# Mutating a minibinder against a bacterial lasso peptide biosynthesis B2 protein

Target, lasso peptide biosynthesis B2 protein: MVVRPWFVTAFGAVALARWSLRFGGFRRTLRWARWYGDRVAGRATRGVPDRIARGVAVAAAFFPGRAICLEQSVALYLLLRRWGHPATLRVGVQPYPFLAHAWVELDGAPLLENDDDMVKFVAFPEAFA

Starting binder: MSKKEKKQAKKQEKLKKLLEELKRAKEEAKASGGASDKSIKRMYKLALEILEILFEFDLEMTEEDLDLLVSTIKQLGKQ

Computed backbone of the complex, before any changes:
Amino acid sequence: MVVRPWFVTAFGAVALARWSLRFGGFRRTLRWARWYGDRVAGRATRGVPDRIARGVAVAAAFFPGRAICLEQSVALYLLLRRWGHPATLRVGVQPYPFLAHAWVELDGAPLLENDDDMVKFVAFPEAFA
Amino acid sequence: MSKKEKKQAKKQEKLKKLLEELKRAKEEAKASGGASDKSIKRMYKLALEILEILFEFDLEMTEEDLDLLVSTIKQLGKQ
Repeated sequence: MVVRPWFVTAFGAVALARWSLRFGGFRRTLRWARWYGDRVAGRATRGVPDRIARGVAVAAAFFPGRAICLEQSVALYLLLRRWGHPATLRVGVQPYPFLAHAWVELDGAPLLENDDDMVKFVAFPEAFA
Repeated sequence: MSKKEKKQAKKQEKLKKLLEELKRAKEEAKASGGASDKSIKRMYKLALEILEILFEFDLEMTEEDLDLLVSTIKQLGKQ
């Protein structure tokens, strides 16, 4: 099996997200990630979003911890934006049963999530991140 | 006892304080006849601090606390 160059980048993105969340905190991580996404906006698209998302999920399996969905979502958002996809990073809550969750949307739809499940979440407005 | 149990107890207390501050912030904004930019940013900051704790710890929330958080998020989306 040959390690693809972009998989190493996915591993690095997850590590960066974990480090930023641990030392910079939740709010600062969301703010700089979105700042980066805006800065690189307009790049030519590269890669297939679902494959990028799977690569992030595989890379994240090497990083145990409770905040896995948040770390994966930040990493996925960064890579999708880096490669020209106009993704958005969302955080929110499902009120019943209660669940705090983070996810990435592309073209108005969540990646790697069931659309029916995501209707249950109340998402924080992106403008205030 | 354990460091984990102490940290969870401190976070439960902090969660309770943040929810009380959020409730007060919403009541103050309602009493002043609307949401100023300052009050919106304060409510948003409080809601995010609450969410951060809930990502890291399995803490208790009453239905009233959950309703407060959800209604705040919905209100912020309208602004």

All structures and binding effects described here were predicted by computation, not measured.

## L48R

Binder L48, in the second helix, lay against target F26, R27 and F124. With arginine there, predicted affinity increased, and this variant became the best design so far.

The binder shifted its pose. R48 kept the contact with target F124, reached F128 and hydrogen-bonded to its backbone. Arginine can lay its long stem along aromatic rings while its tip finds a polar partner, which may have suited this spot, although neighbouring contacts changed too.

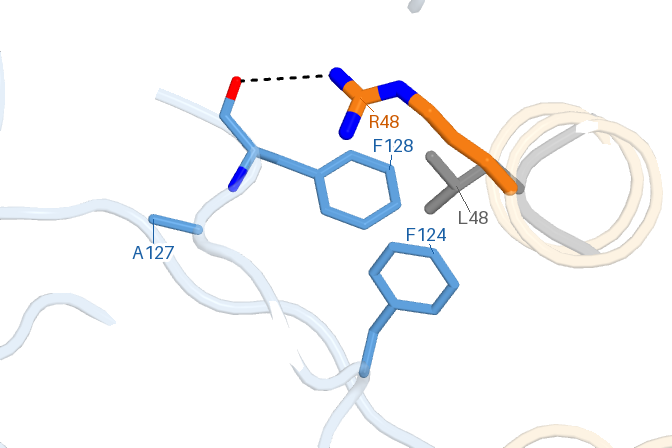
L48R beside target F124, A127 and F128, with the old binder overlaid on the new pose (old side chain gray, new orange, target blue). Here and below, any dashes link polar atoms that lie close in one sampled model; the description keeps to bonds found in a majority of the models.

## L66H/L69F

In the binder's third helix, L66 touched target P95 and F98, while L69 had no steady contact. The modelled interaction got weaker with this pair, which was not kept.

Both new rings met target F98, but position 66 lost P95, and binder R48 lost its backbone hydrogen bond. The effects of the two mutations could not be separated.

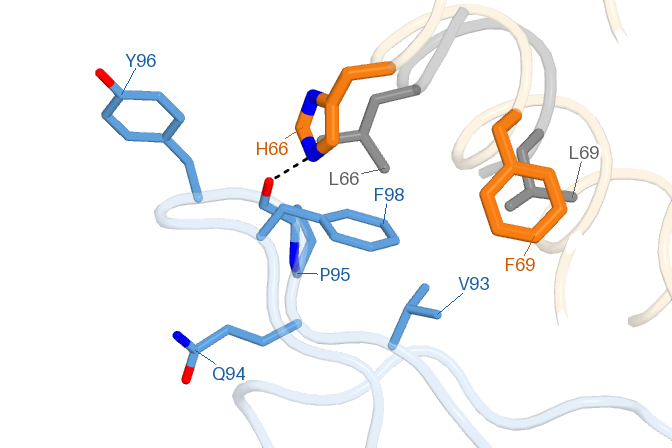
L66H/L69F with target V93, Q94, P95, Y96 and F98.

## G77Q

Binder G77, near the end of the third helix, only grazed target P125. Glutamine raised the predicted affinity and joined R48 in the best design so far.

Q77 rested on target P125 and hydrogen-bonded to the backbone of A123. Loops often leave backbone groups available, and the amide probably took advantage of one that glycine could not reach.

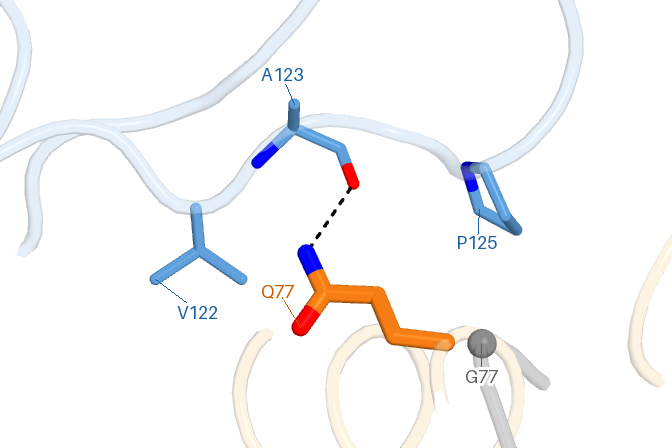
G77Q with target V122, A123 and P125.

## I73Y

Binder I73, in the third helix, sat against target V122. Replacing it with tyrosine made the modelled interaction far weaker.

The variant had no reliable pose, so its contacts could not be read. A large ring with a hydroxyl may have fitted poorly where a compact hydrocarbon had been.

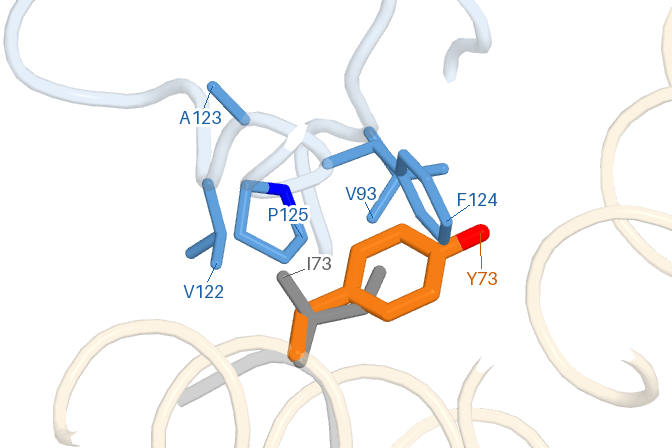
I73Y with target V93, V122, A123, F124 and P125.

## E56R

Binder E56, in the second helix, touched target F26 and hydrogen-bonded to its backbone. Predicted affinity fell sharply with arginine.

R56 gave up both interactions and merely brushed target L21, while binder R48 came off F124. Besides the lost packing, a positive charge may have been unwelcome near the target's R27.

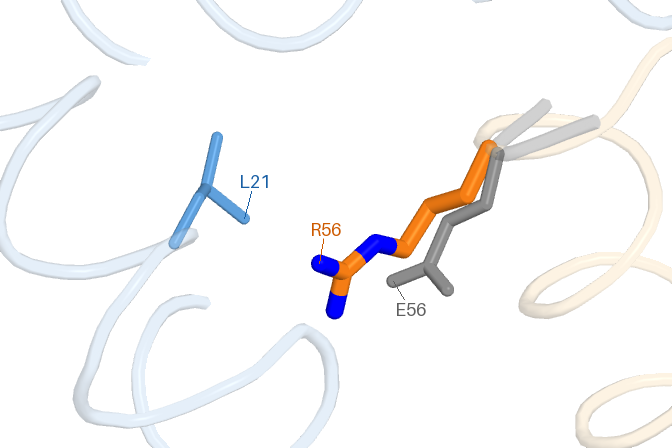
E56R near target L21, with the old binder overlaid on the new pose.

## I73E

This variant put glutamate in place of binder I73, the partner of target V122. The result was a large decrease in predicted affinity.

No dependable binding geometry emerged. A carboxylate is costly to remove from water, and valine would have offered it nothing in return.

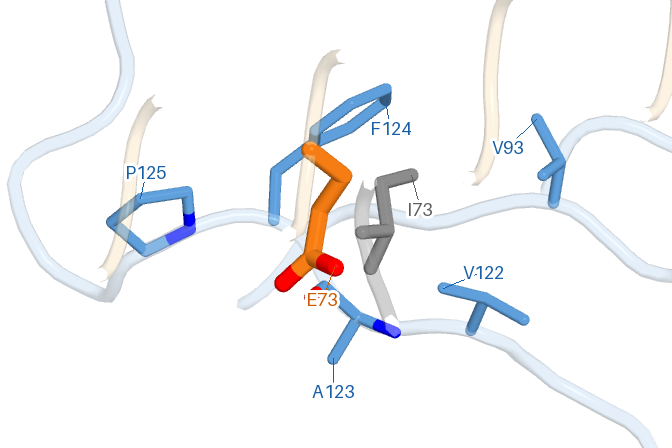
I73E with target V93, V122, A123, F124 and P125.

## V70W

Binder V70, in the third helix, made only glancing contact with target V93, P95 and V122. With tryptophan, the modelled interaction became much weaker.

W70 did pack against target P95 and V122, but binder L66 lost P95. The bulky ring may have disturbed how the helix sat, so a lightly touching residue did not necessarily mark room to fill.

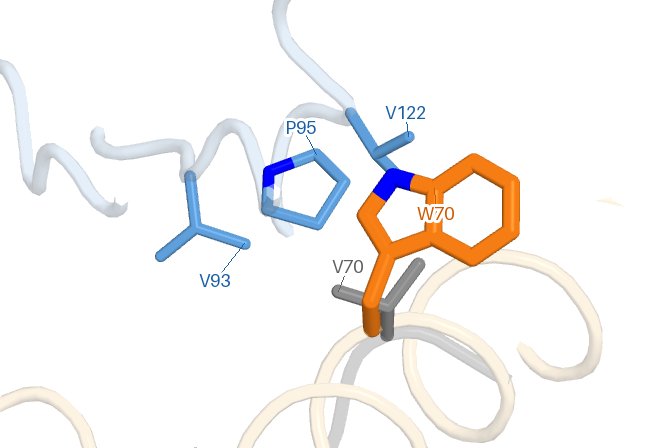
V70W with target V93, P95 and V122.

## Q77M

Binder Q77 was hydrogen-bonded to the backbone of target A123 and leaned on P125. Swapping it for methionine decreased predicted affinity.

M77 only skimmed target V122, A123 and P125. Methionine is about as long as glutamine but lacks the amide. Together with the glycine comparison, this suggested that the hydrogen bond mattered more than length alone.

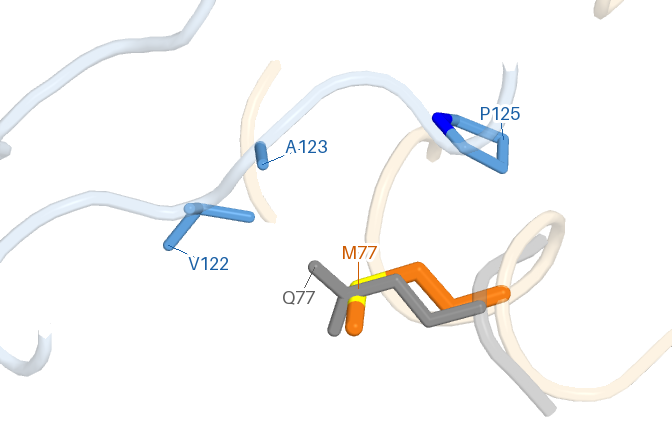
Q77M with target V122, A123 and P125.

## E52P

Binder E52 lay against target F26 from within the second helix. Proline weakened the modelled interaction greatly.

P52 still touched target F26, but binder E56 lost that ring and binder Y44 lost F124. Proline cannot donate the backbone hydrogen bond a helix needs, so it probably distorted a segment carrying much of the interface.

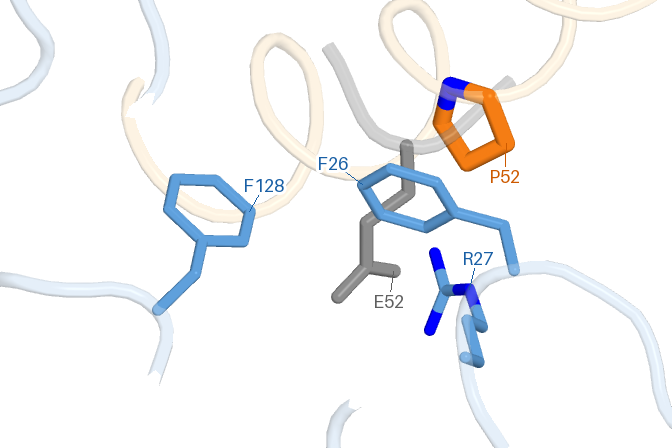
E52P with target F26, R27 and F128.

## I73K

Lysine was next to replace binder I73 against target V122. Predicted affinity dropped steeply, and the isoleucine stayed.

The complex could not be placed with confidence. Since both charges and a large aromatic had fared badly, the position appeared to need a modestly sized nonpolar side chain.

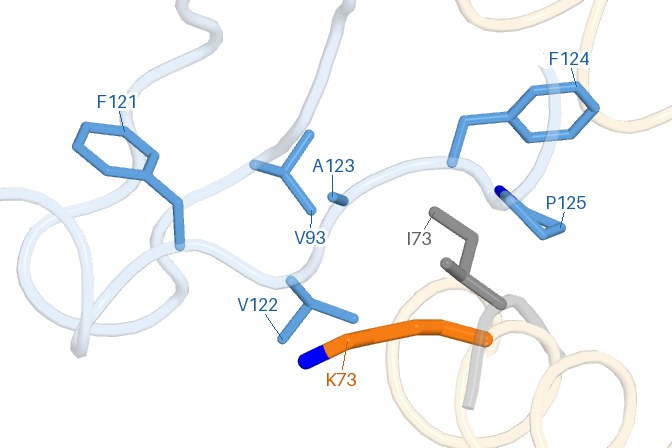
I73K overlaid on the earlier design's pose, with target V93, F121, V122, A123, F124 and P125.

## F55W

Binder F55, in the second helix, nestled among target F26, L70, V91, A100, H101 and A102. Tryptophan left predicted affinity about unchanged and was not adopted.

W55 reached the same residues. Elsewhere, binder E63 gained contact with target Y96 while binder M61 lost F98, among other shifts. This mostly hydrophobic pocket seemed to accept a larger ring without rewarding it.

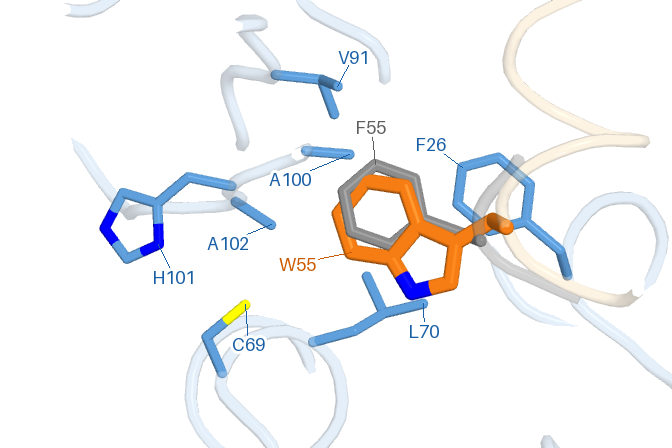
F55W with target F26, C69, L70, V91, A100, H101 and A102.

## L76Y

Binder L76, late in the third helix, rested on target P125. The modelled interaction was far weaker with tyrosine.

Y76 kept target P125 and added packing and a hydrogen bond to E126, but binder E56 lost F26 and binder L66 lost P95. Accommodating the ring may have cost more at those distant sites than the new bond was worth.

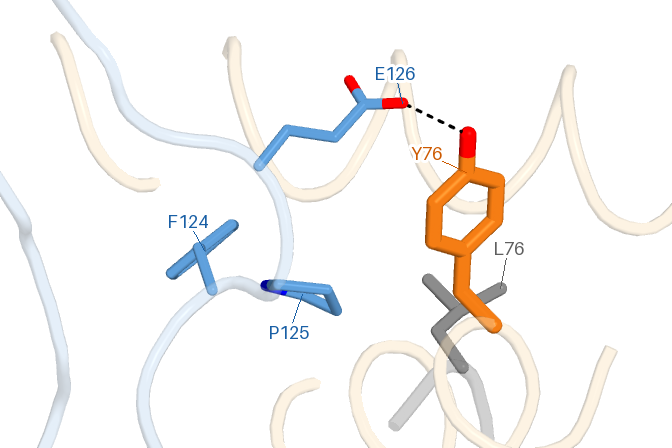
L76Y with target F124, P125 and E126.

## R48L

Binder R48 packed against target F124 and F128 and bonded to the F128 backbone, though it sat near the like-charged R34. Restoring leucine lowered predicted affinity, so arginine remained.

L48 returned to target F26, R27 and F124. Binder L51 lost F128, and binder E56 lost its hold on F26. This supported the idea that position 48 influenced the whole pose and did better when engaging F128.

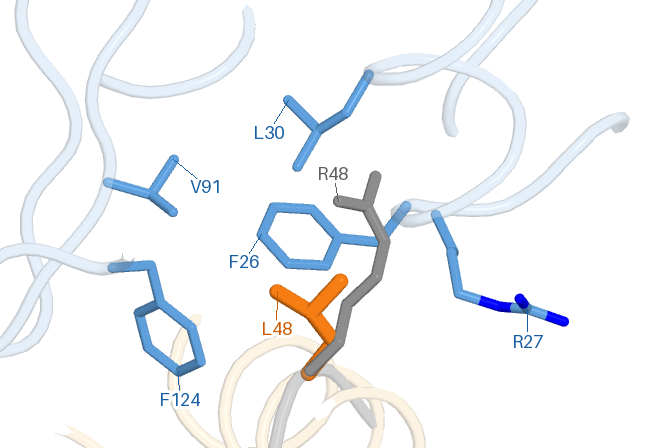
R48L with target F26, R27, L30, V91 and F124, with the old binder overlaid on the new pose.

## F55M

Methionine replaced binder F55 in the pocket formed by target F26, L70, V91 and A100 through A102. The modelled interaction got stronger, and M55 was carried forward with R48 and Q77.

Its partners were unchanged, so the contacts did not explain the gain. A flexible chain may have followed the pocket's shape better than either rigid aromatic.

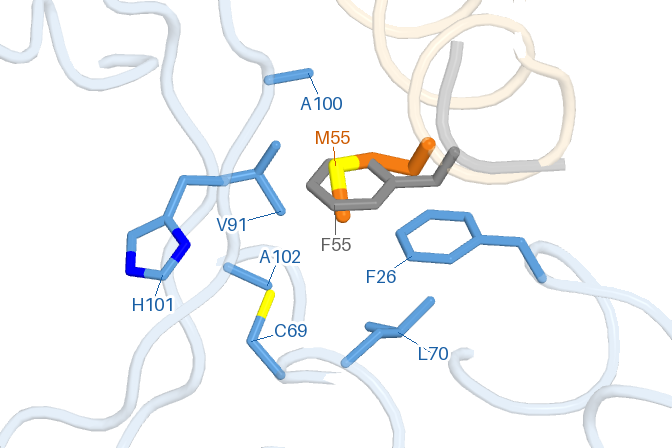
F55M with target F26, C69, L70, V91, A100, H101 and A102.

## E20A

Binder E20, in the first helix, had no steady contact with the target. Alanine made essentially no difference to predicted affinity, and glutamate was retained.

A20 made no steady contact either, consistent with a position outside the interface.

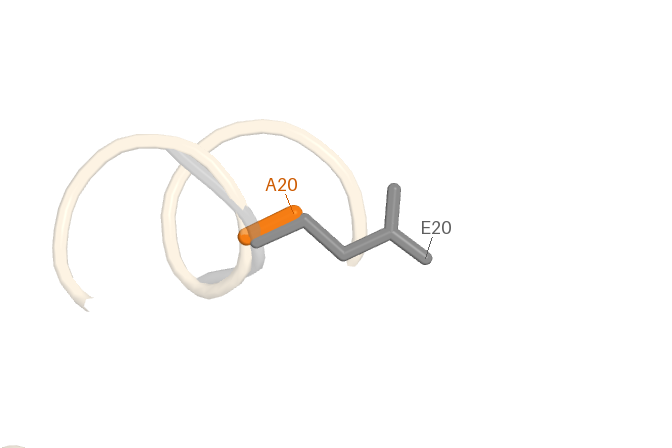
E20A, with no target residue close enough to be drawn.

## E56M/L66Q

In the best design so far, binder E56 touched target G25 and F26, and binder L66 touched P95 and F98. Predicted affinity increased with the pair, and both mutations were kept.

M56 packed against target L21 and F26, a hydrophobic patch that plausibly suited methionine better than a charged residue. Q66 held on to F98, while binder V70 took over P95. Binder R48 lost its backbone hydrogen bond. Neither mutation was tested alone, so neither could be given the credit.

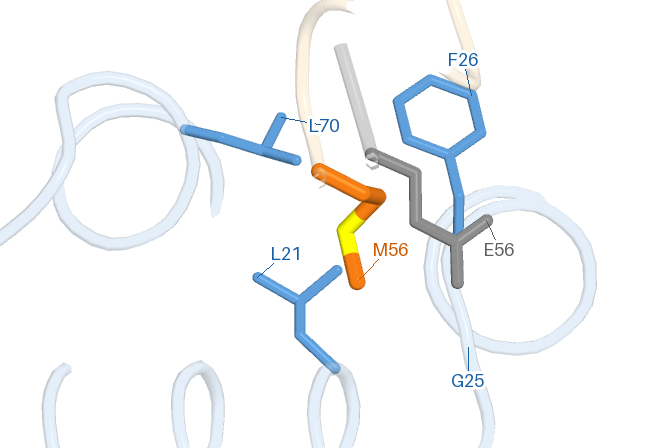
E56M with target L21, G25, F26 and L70.

## R48H

Binder R48 now lay against target F124 and F128, still close to R34. The modelled interaction held about steady with histidine, which was not carried forward.

H48 kept both aromatic partners without the like-charge pairing. What arginine and histidine shared, and leucine lacked, was contact with target F128, so that packing probably mattered more than charge.

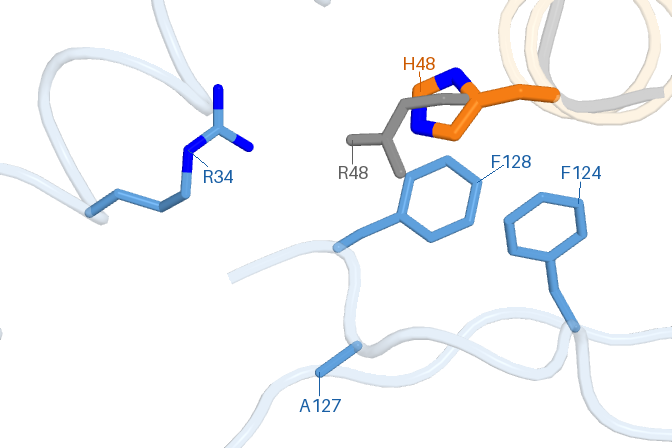
R48H with target R34, F124, A127 and F128.

## Y44R

Binder Y44, in the second helix, touched target F124 and E126 and hydrogen-bonded to the latter. With arginine, predicted affinity was much the same, and tyrosine stayed.

R44 kept target F124 and formed a salt bridge with E126. The two side chains apparently did equivalent jobs, each pairing a packing surface with a polar tip.

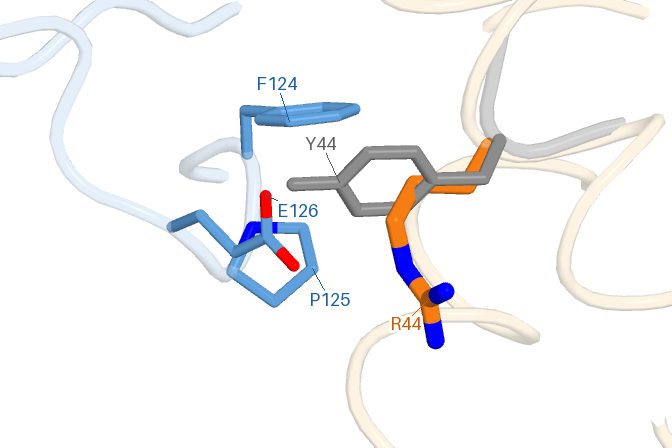
Y44R with target F124, P125 and E126.

## I73K in the M55/M56/Q66 background

Binder I73 still contacted target V122 when lysine was tried in this updated design. A much weaker modelled interaction followed.

Again there was no trustworthy pose. The gains elsewhere apparently could not offset a charge at this nonpolar contact.

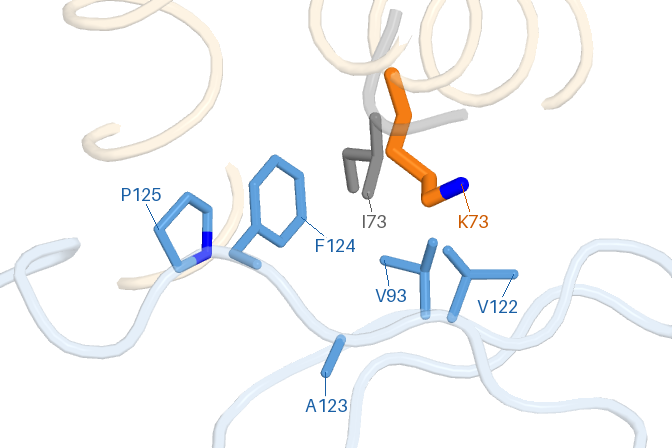
I73K with target V93, V122, A123, F124 and P125.

## The final design and what this target wants

The best design overall was L48R/F55M/E56M/L66Q/G77Q. It had a confidently modelled interface and far higher predicted affinity than the starting binder.

Final binder: MSKKEKKQAKKQEKLKKLLEELKRAKEEAKASGGASDKSIKRMYKLAREILEILMMFDLEMTEEDQDLLVSTIKQLQKQ

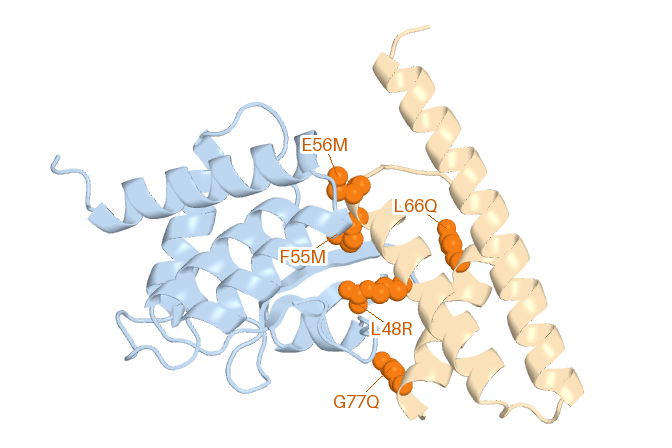
The final complex, with the target pale blue, the binder pale orange and side chains that differ from the start as orange spheres.

The predictions favored a largely hydrophobic interface on the binder's second and third helices. Methionine did best at binder position 55, in the pocket around target F26, L70 and V91. Position 48 favored arginine or histidine against target F124 and F128, which binder L51 also covered. Binder M56, against target L21 and F26, and Q66, against F98, were supported only as a pair. On the third helix, the compact V70, I73 and L76 suited target P95, V122 and P125, respectively.

Among polar contacts, the models favored glutamine at binder position 77 for the target's A123 backbone, and either tyrosine or arginine at 44 for target E126. Binder E49 and E52 formed salt bridges with target R27 in the final model, though their contribution was not isolated.

The predictions argued against bulky aromatics at binder positions 70, 73 and 76, either charge at 73, arginine at 56 and proline at 52. New local contacts did not help when the rest of the interface lost its fit.